# Variants of a minibinder against a DUF305 domain-containing protein

The target is a DUF305 domain-containing protein from Actinomycetes.

Target sequence: MGTRGSQGLLHIYLTDHLAAAAGGVALARRVARSHRDTDDADLLRRLAADIAADRGALLSILRSLGMPPRRFKSMAVWAAEKGGRLKLNGRVATRSPLSDLVEMEALRLAVEGKAAGWRTLLAIADREPALDAEQLRTLLDRAAAQIALLEELHRKAAGTAFREKGTERTSRTRTAVSP

Starting binder sequence: GKTGQELGKELFKMLQDKVKDLKDNPKDFDKLTDKFVKDVKKFFKDNDIKFEFPDDDGELKEFNDDATKEEVFDVVLEFLMDNFPDFIVVLFFI

Here is the predicted structure of the unmutated complex.
């Protein structure tokens, strides 16, 4: 089937996706924990479990391809390199409504990247006996459902973070509140 | 003792230093990552950090010296997510 050289590029590609998946699982669990006292608590726990199961599916696929998972754990290493380029503000980091927005956005982007990975594998499934096209289509459907959910949660977090009120403006001077 | 936030910053510094080593010495990837694994285990032990992380089945297990290399990297991610909030920006946006 594939040679060592031809499999090397696929292994690199999937290692990056597995690294993102590990980050996505960790983020999903943090999001579920931070919302445990809200109406979304059960929904987010289920989402985190589903995302973890999808990472498990990717790990199984990598093993079936003969690609040891050891190398794709380098995402923490890769992320730390990117972190060396960040300007941290001069303040102690605390949770804010912006934190919820950023986390939902990041998690949705992680699921979008996961979906792209499934599409890549599906595109080569007819040439790779270790890949199951029906399984990959199922994983894509799961990702689409997760993206739809995260889009809704993202809109909700944006509304909370930016608390818009009466954004339609005409040139006028009326004061809404007076003693 | 040190706060989780202080420990998170220290672990992130350890990770950044190792990333620089890996960039400078790509042929030594396995050796350097094996060393990092040992350093993380020592860091948790030296600071008496009790930490649980999910296994492949989602069950929480205690991080200890028996952790595999893969589990150590998972623990690093989970710990930084909990204790170094700017890490989310690092992970997903830059």
């Amino acid at each position: 089937m594939g040679t060592r050289g031809s499999q090397g590029l696929l292994h690199i590609y999937l290692t990056d996706h597995l690294a993102a998946a590990a980050g996505g699982v960790a983020l999903a669990r943090r999001v579920a924990r931070s919302h445990r006292d809200t109406d979304d608590a059960d929904l987010l726990r289920r989402l985190a479990a589903d995302i973890a199961a999808d990472r498990g599916a990717l790990l199984s696929i990598l093993r079936s391809l003969g690609m040891p998972p050891r190398r794709f754990k380098s995402m923490a290493v890769w992320a730390a390199e990117k972190g060396g380029r960040l300007k941290l503000n001069g303040r102690v980091a605390t949770r804010s409504p912006l934190s919820d927005l950023v986390e939902m956005e990041a998690l949705r982007l992680a699921v979008e990247g996961k979906a792209a990975g499934w599409r890549t594998l599906l595109a080569i499934a007819d040439r790779e006996p270790a890949l199951d096209a029906e399984q990959l289509r199922t994983l894509l459907d799961r990702a689409a459902a997760q993206i739809a959910l995260l889009e809704e949660l993202h809109r909700k977090a944006a509304g909370t973070a930016f608390r818009e009120k009466g954004t339609e403006r005409t040139s006028r001077t009326r004061t809404a509140v007076s003693p | 003792g040190k706060t989780g936030q202080e420990l998170g910053k220290e672990l992130f510094k350890m990770l950044q230093d190792k990333v620089k080593d890996l960039k400078d010495n790509p042929k030594d990837f396995d050796k350097l990552t094996d060393k990092f694994v040992k350093d993380v285990k020592k860091f948790f032990k030296d600071n008496d950090i009790k930490f649980e992380f999910p296994d492949d089945d989602g069950e929480l297990k205690e991080f200890n010296d028996d952790a595999t290399k893969e589990e150590v990297f998972d623990v690093v991610l989970e710990f930084l997510m909990d204790n170094f909030p700017d890490f989310i920006v690092v992970l997903f946006f830059i």

All complexes described here are computer models, and all binding outcomes are predicted from them rather than measured.

## F92W/F93V

Carrying F92W/F93V, the binder is predicted to bind less readily than the starting design. In binder helix 4, Phe92 originally rests against target Gly23, Leu27, Ala106 and Ala110, and Phe93 against target Glu105, Ala106 and Leu109. The variant cannot be placed reliably. Tryptophan may crowd the first site, or valine may underfill the second. The starting design remains the current lead.

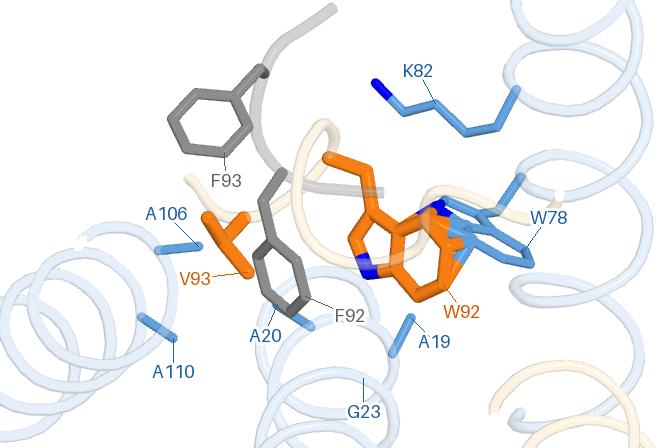
F92W/F93V near target Gly23, Trp78, Ala106 and Ala110, with old side chains in gray, new ones in orange and target residues in blue. In every panel, a dashed line is a polar contact in that particular model; the text counts only contacts that most of the models share.

## L77V/D86N

L77V/D86N makes predicted binding essentially no different. Leu77 in binder helix 3 contacts target Ala22 and Met75, whereas the shorter valine only grazes these and target Gly23 and Ala26. Binder residue 86 skims target Leu88 as either aspartate or asparagine. Modest shortening at 77 and loss of charge at 86 appear tolerable, but neither mutation is kept.

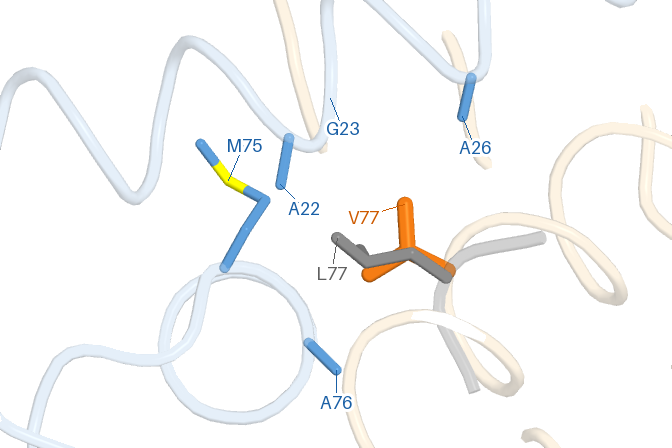
L77V with target Ala22, Gly23, Ala26, Met75 and Ala76.

## E70D/M81D

In the E70D/M81D variant, predicted recognition of the target is far poorer than in the current lead. Beforehand, binder Glu70 has no stable partner, while binder Met81 covers target Gly23, Ala26 and Leu27 and has a backbone hydrogen bond with target Arg30. No dependable complex is obtained afterward. Burying a carboxylate on this nonpolar patch is a plausible cause, although M81D is not tested alone. Both mutations are discarded.

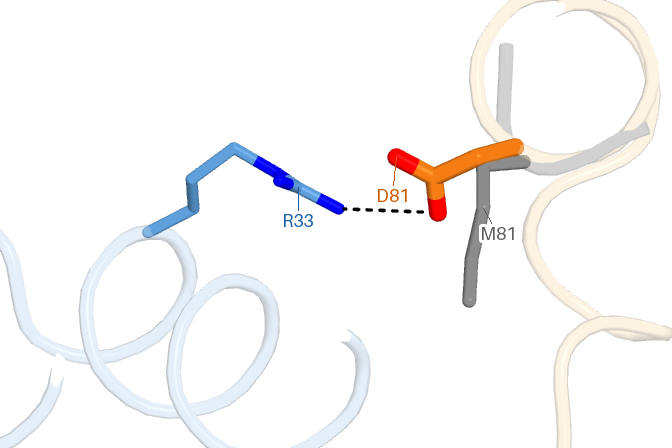
M81D with target Arg33, the old binder superimposed on the new pose.

## L15V/L77A

L15V/L77A is predicted to be highly detrimental to binding relative to the current lead. Leu15 in binder helix 1 normally meets target Ala76, Val77 and Ala80, and binder Leu77 meets target Ala22 and Met75. With both shortened, the binding geometry becomes uncertain. Since valine is tolerated at binder position 77, the loss may reflect the deeper cut to alanine, the change at 15, or both. The current lead stands.

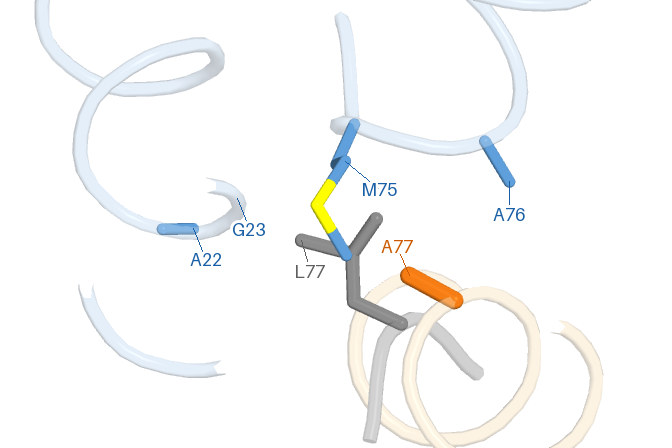
L77A with target Ala22, Gly23, Met75 and Ala76.

## V19L/E78L

Once V19L/E78L is made, the binder is expected to grip the target more loosely than the current lead does. Binder Val19 originally contacts target Val77, Ala80 and Glu81, while binder Glu78 lies against target Ala26 and forms a salt bridge with target Arg29. The variant's model is too uncertain to assign contacts, but leucine cannot supply that ion pair, which may contribute. Neither mutation is retained.

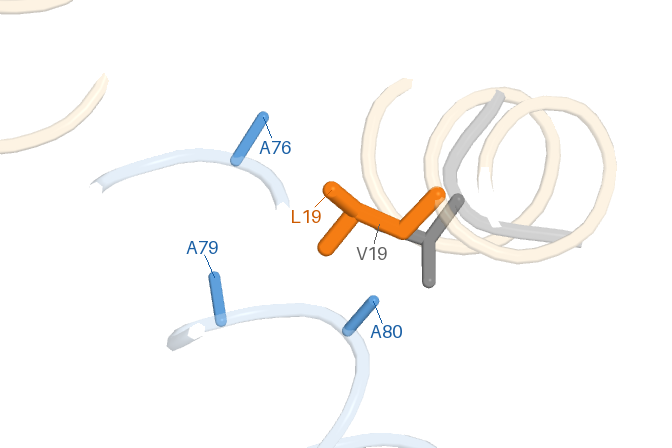
V19L with target Ala76, Ala79 and Ala80, the old binder superimposed on the new pose.

## V19Y/I94Q

By prediction, V19Y/I94Q leaves the binder holding the target about as tightly. Binder Tyr19 keeps valine's contacts with target Ala80 and Glu81 but not Val77. At the binder's C terminus, Ile94 touches target Leu86 and has a backbone hydrogen bond with target Lys82, whereas Gln94 merely brushes that lysine. New contacts, including binder Phe73 with target Ala76, may compensate. The current lead is unchanged.

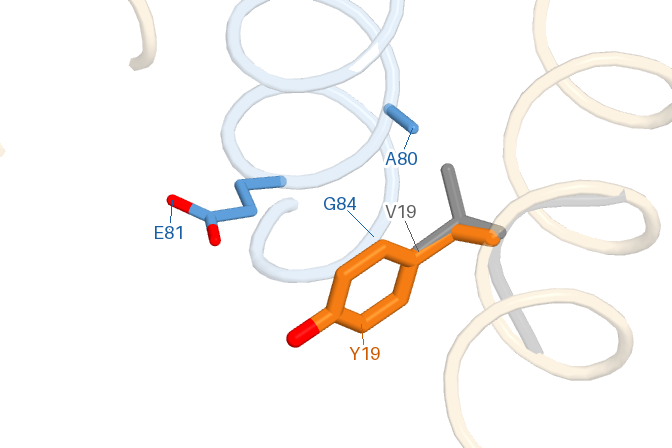
V19Y with target Ala80, Glu81 and Gly84, the old binder superimposed on the new pose.

## K18Y/D86G

With K18Y/D86G, the binder is predicted to bind far more readily. Binder Lys18 has no persistent contact, but Tyr18 settles against target Ala76. Binder residue 86 stays marginal, moving from target Leu88 to Leu86. The whole binder shifts, bringing its Phe12 to target Gly84 and its Val19 to target Ala76, while its Ile94 loses the bond to target Lys82.

Tyrosine may extend the nonpolar face of helix 1, and glycine may let helix 4 reseat, but their contributions cannot be separated. This variant becomes the current lead.

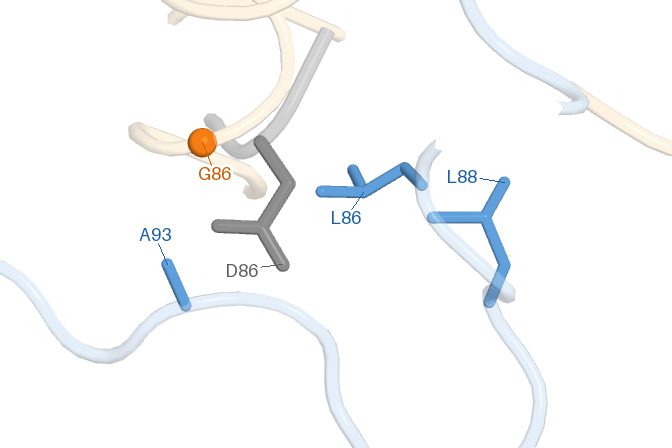
D86G with target Leu86, Leu88 and Ala93.

## P54W

P54W makes predicted binding much stronger. Pro54, in the binder's first strand, contacts only target Arg29. Tryptophan forms a backbone hydrogen bond with that residue and reaches target Ala32 and Arg45, while binder Glu52 gains a salt bridge with target Arg36. Replacing proline frees a backbone amide and allows a larger side chain to lie along alanine and the aliphatic part of arginine, and both effects plausibly help. P54W joins the current lead.

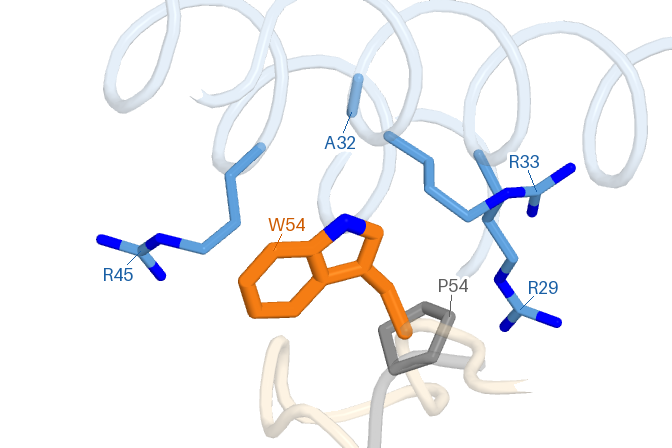
P54W with target Arg29, Ala32, Arg33 and Arg45.

## I94N

In the I94N variant, modelled recognition is about equal to that of the current lead. In this comparison binder Ile94 again shows a backbone hydrogen bond with target Lys82, while Asn94 makes only glancing contact with target Lys82 and Arg85. The bond's intermittent appearance and the earlier tolerance of glutamine suggest that the terminal residue contributes little. Ile94 stays.

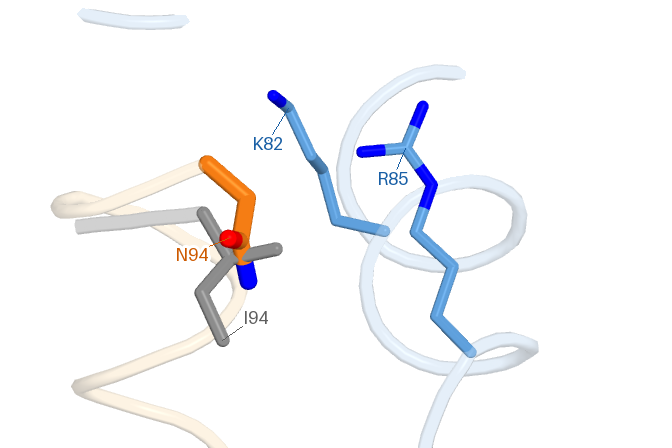
I94N with target Lys82 and Arg85.

## F12Q/F51H

Relative to the current lead, F12Q/F51H is expected to be severely detrimental to binding. Binder Phe12 spans target Ala80, Gly83, Gly84 and Leu88, of which glutamine retains only Leu88. Phe51, in a binder loop, leans on target Arg33, which histidine hardly reaches. Alanine and glycine leave a flat helical surface suited to an aromatic ring, so uncovering it is probably costly, though either mutation could contribute. Both are dropped.

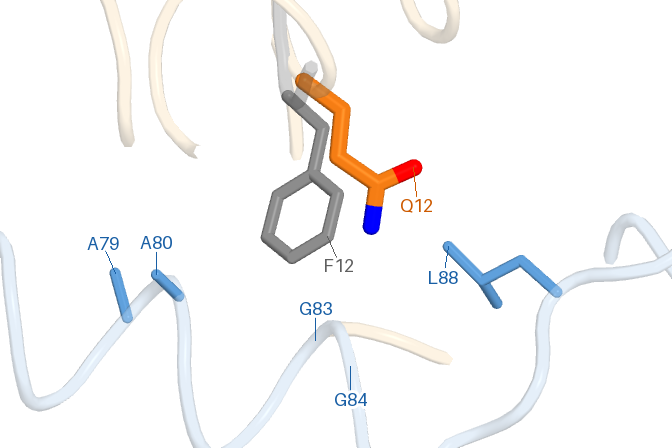
F12Q with target Ala79, Ala80, Gly83, Gly84 and Leu88.

## F29E/W54F

Once F29E/W54F is made, the binder is predicted to grip more tightly than the current lead does. In binder helix 2, Glu29 preserves phenylalanine's contact with target Lys73 and adds a salt bridge with target Arg70. Binder Phe54 keeps tryptophan's interactions with target Arg29, Ala32 and Arg45 and adds target Arg33. Charge complementarity, a better fit of the smaller ring, or both may explain the gain. Both mutations are carried forward.

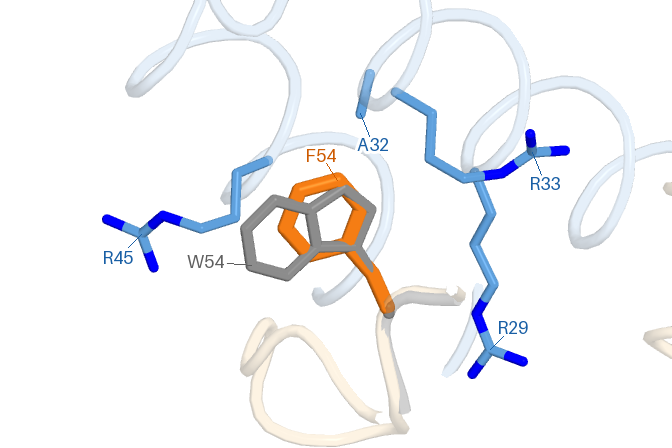
W54F with target Arg29, Ala32, Arg33 and Arg45.

## M81F

In the models, M81F leaves the binder attached about as tightly as before. Binder Phe81 retains methionine's contacts with target Ala26 and Leu27, gives up target Gly23 and gains a backbone hydrogen bond with target Arg95. Set beside the aspartate variant, this suggests that nonpolar character matters more here than exact shape. The current lead keeps Met81.

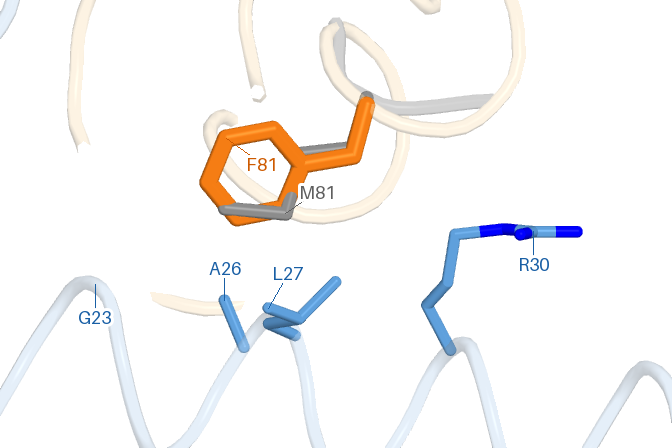
M81F with target Gly23, Ala26, Leu27 and Arg30.

## I88Y/V90Q

Bearing I88Y/V90Q, the binder is expected to bind less readily. Binder Tyr88 keeps isoleucine's contacts with target Leu27 and Glu103 and adds target Val102 and Ala106. Binder Gln90 stays beside target Lys82 but trades valine's contact with target Leu86 for Arg85. The contacts do not clearly explain the decline, although polar groups may be costly to bury on this face of helix 4. The variant is set aside.

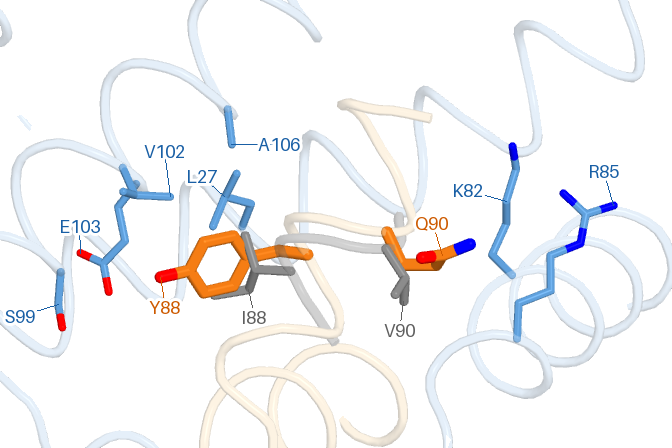
I88Y/V90Q with target Leu27, Lys82, Arg85, Val102, Glu103 and Ala106.

## E29Y/K69M

E29Y/K69M makes no appreciable difference to computed binding. Binder Tyr29 loses the salt bridge with target Arg70 but lies along target Arg70 and Lys73 and hydrogen-bonds to the backbone of target Phe72. Binder Met69 contacts that phenylalanine, as lysine does. Binder Glu70 also gains a salt bridge with target Arg55, so the exchanges may balance. Neither mutation is adopted.

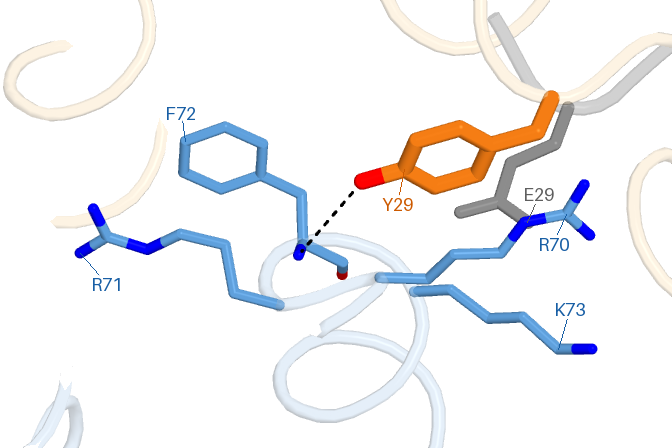
E29Y with target Arg70, Arg71, Phe72 and Lys73.

## F54Y/D55N

In the F54Y/D55N variant, predicted recognition roughly matches that of the current lead. Binder Tyr54 reproduces the backbone hydrogen bond with target Arg29 and the contacts with target Ala32, Arg33 and Arg45. Binder residue 55 only skirts target Arg29 in either form. The added hydroxyl and lost charge appear to matter little, and the current lead stands.

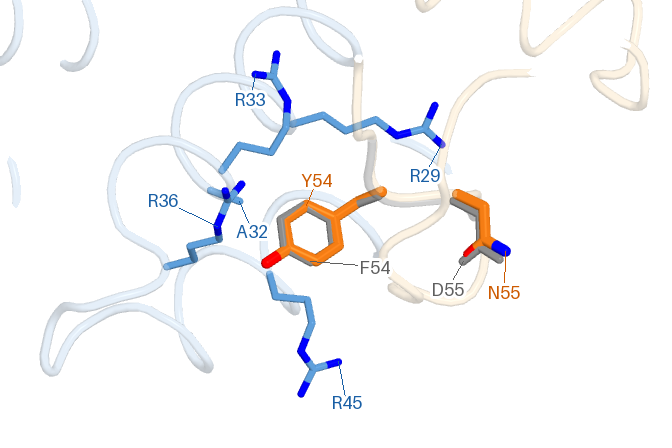
F54Y/D55N with target Arg29, Ala32, Arg33, Arg36 and Arg45.

## F54I/D57F

F54I/D57F is predicted to be about neutral for binding relative to the current lead. Binder Ile54 keeps the backbone hydrogen bond and all of phenylalanine's partners, and also nestles against target Arg29, suggesting that a ring is unnecessary. Binder loop residue 57 exchanges a faint contact with target Arg45 for one with target Ala49. Neither mutation is kept.

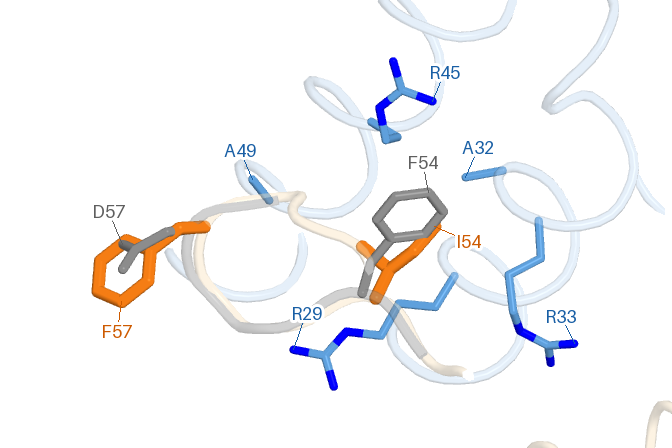
F54I/D57F with target Arg29, Ala32, Arg33, Arg45 and Ala49.

## K18Y/F29E/P54F/D86G

The best design overall differs from the start by K18Y/F29E/P54F/D86G. It is predicted to bind far better, with a confidently modelled interface.

Final binder sequence: GKTGQELGKELFKMLQDYVKDLKDNPKDEDKLTDKFVKDVKKFFKDNDIKFEFFDDDGELKEFNDDATKEEVFDVVLEFLMDNFPGFIVVLFFI

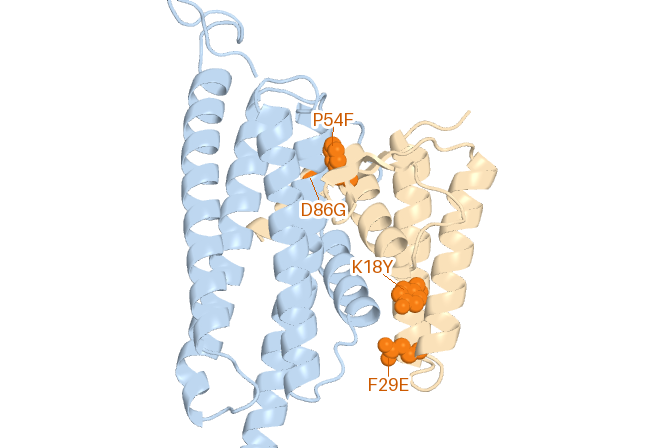
The final complex, with the target in pale blue, the binder in pale orange and side chains that differ from the start as orange spheres.

The predictions favor a binder that covers the target's alanine- and glycine-rich helices with nonpolar side chains. Binder Phe12, Leu15, Tyr18 and Val19 cover the target face from Ala76 to Gly84. Binder Leu77 and Met81 cover the patch from target Ala22 to Leu27, and binder Ile88, Phe92 and Phe93 extend the interface across target Val102 to Ala110. Binder Val90 meets target Lys82 and Leu86, and glycine at binder position 86 is favored in combination with Tyr18.

Toward the target's arginine-rich surface, the clearest preference is at binder position 54, for a sizable hydrophobic residue, aromatic or aliphatic, that permits a backbone hydrogen bond with target Arg29. Binder Glu52, Asp56, Asp74, Glu78 and Asp82 supply complementary charges, and either glutamate or tyrosine at binder position 29 suits target Arg70 and Lys73. Binder positions 55, 57 and 94 appear permissive.

The predictions argue against proline at binder position 54. On the less direct evidence of paired mutations, they also disfavor aspartate at 81, more polar residues at 12 and 51 or at 88 and 90, shortening both Leu15 and Leu77, leucine at both 19 and 78, and replacing Phe92 and Phe93 with tryptophan and valine.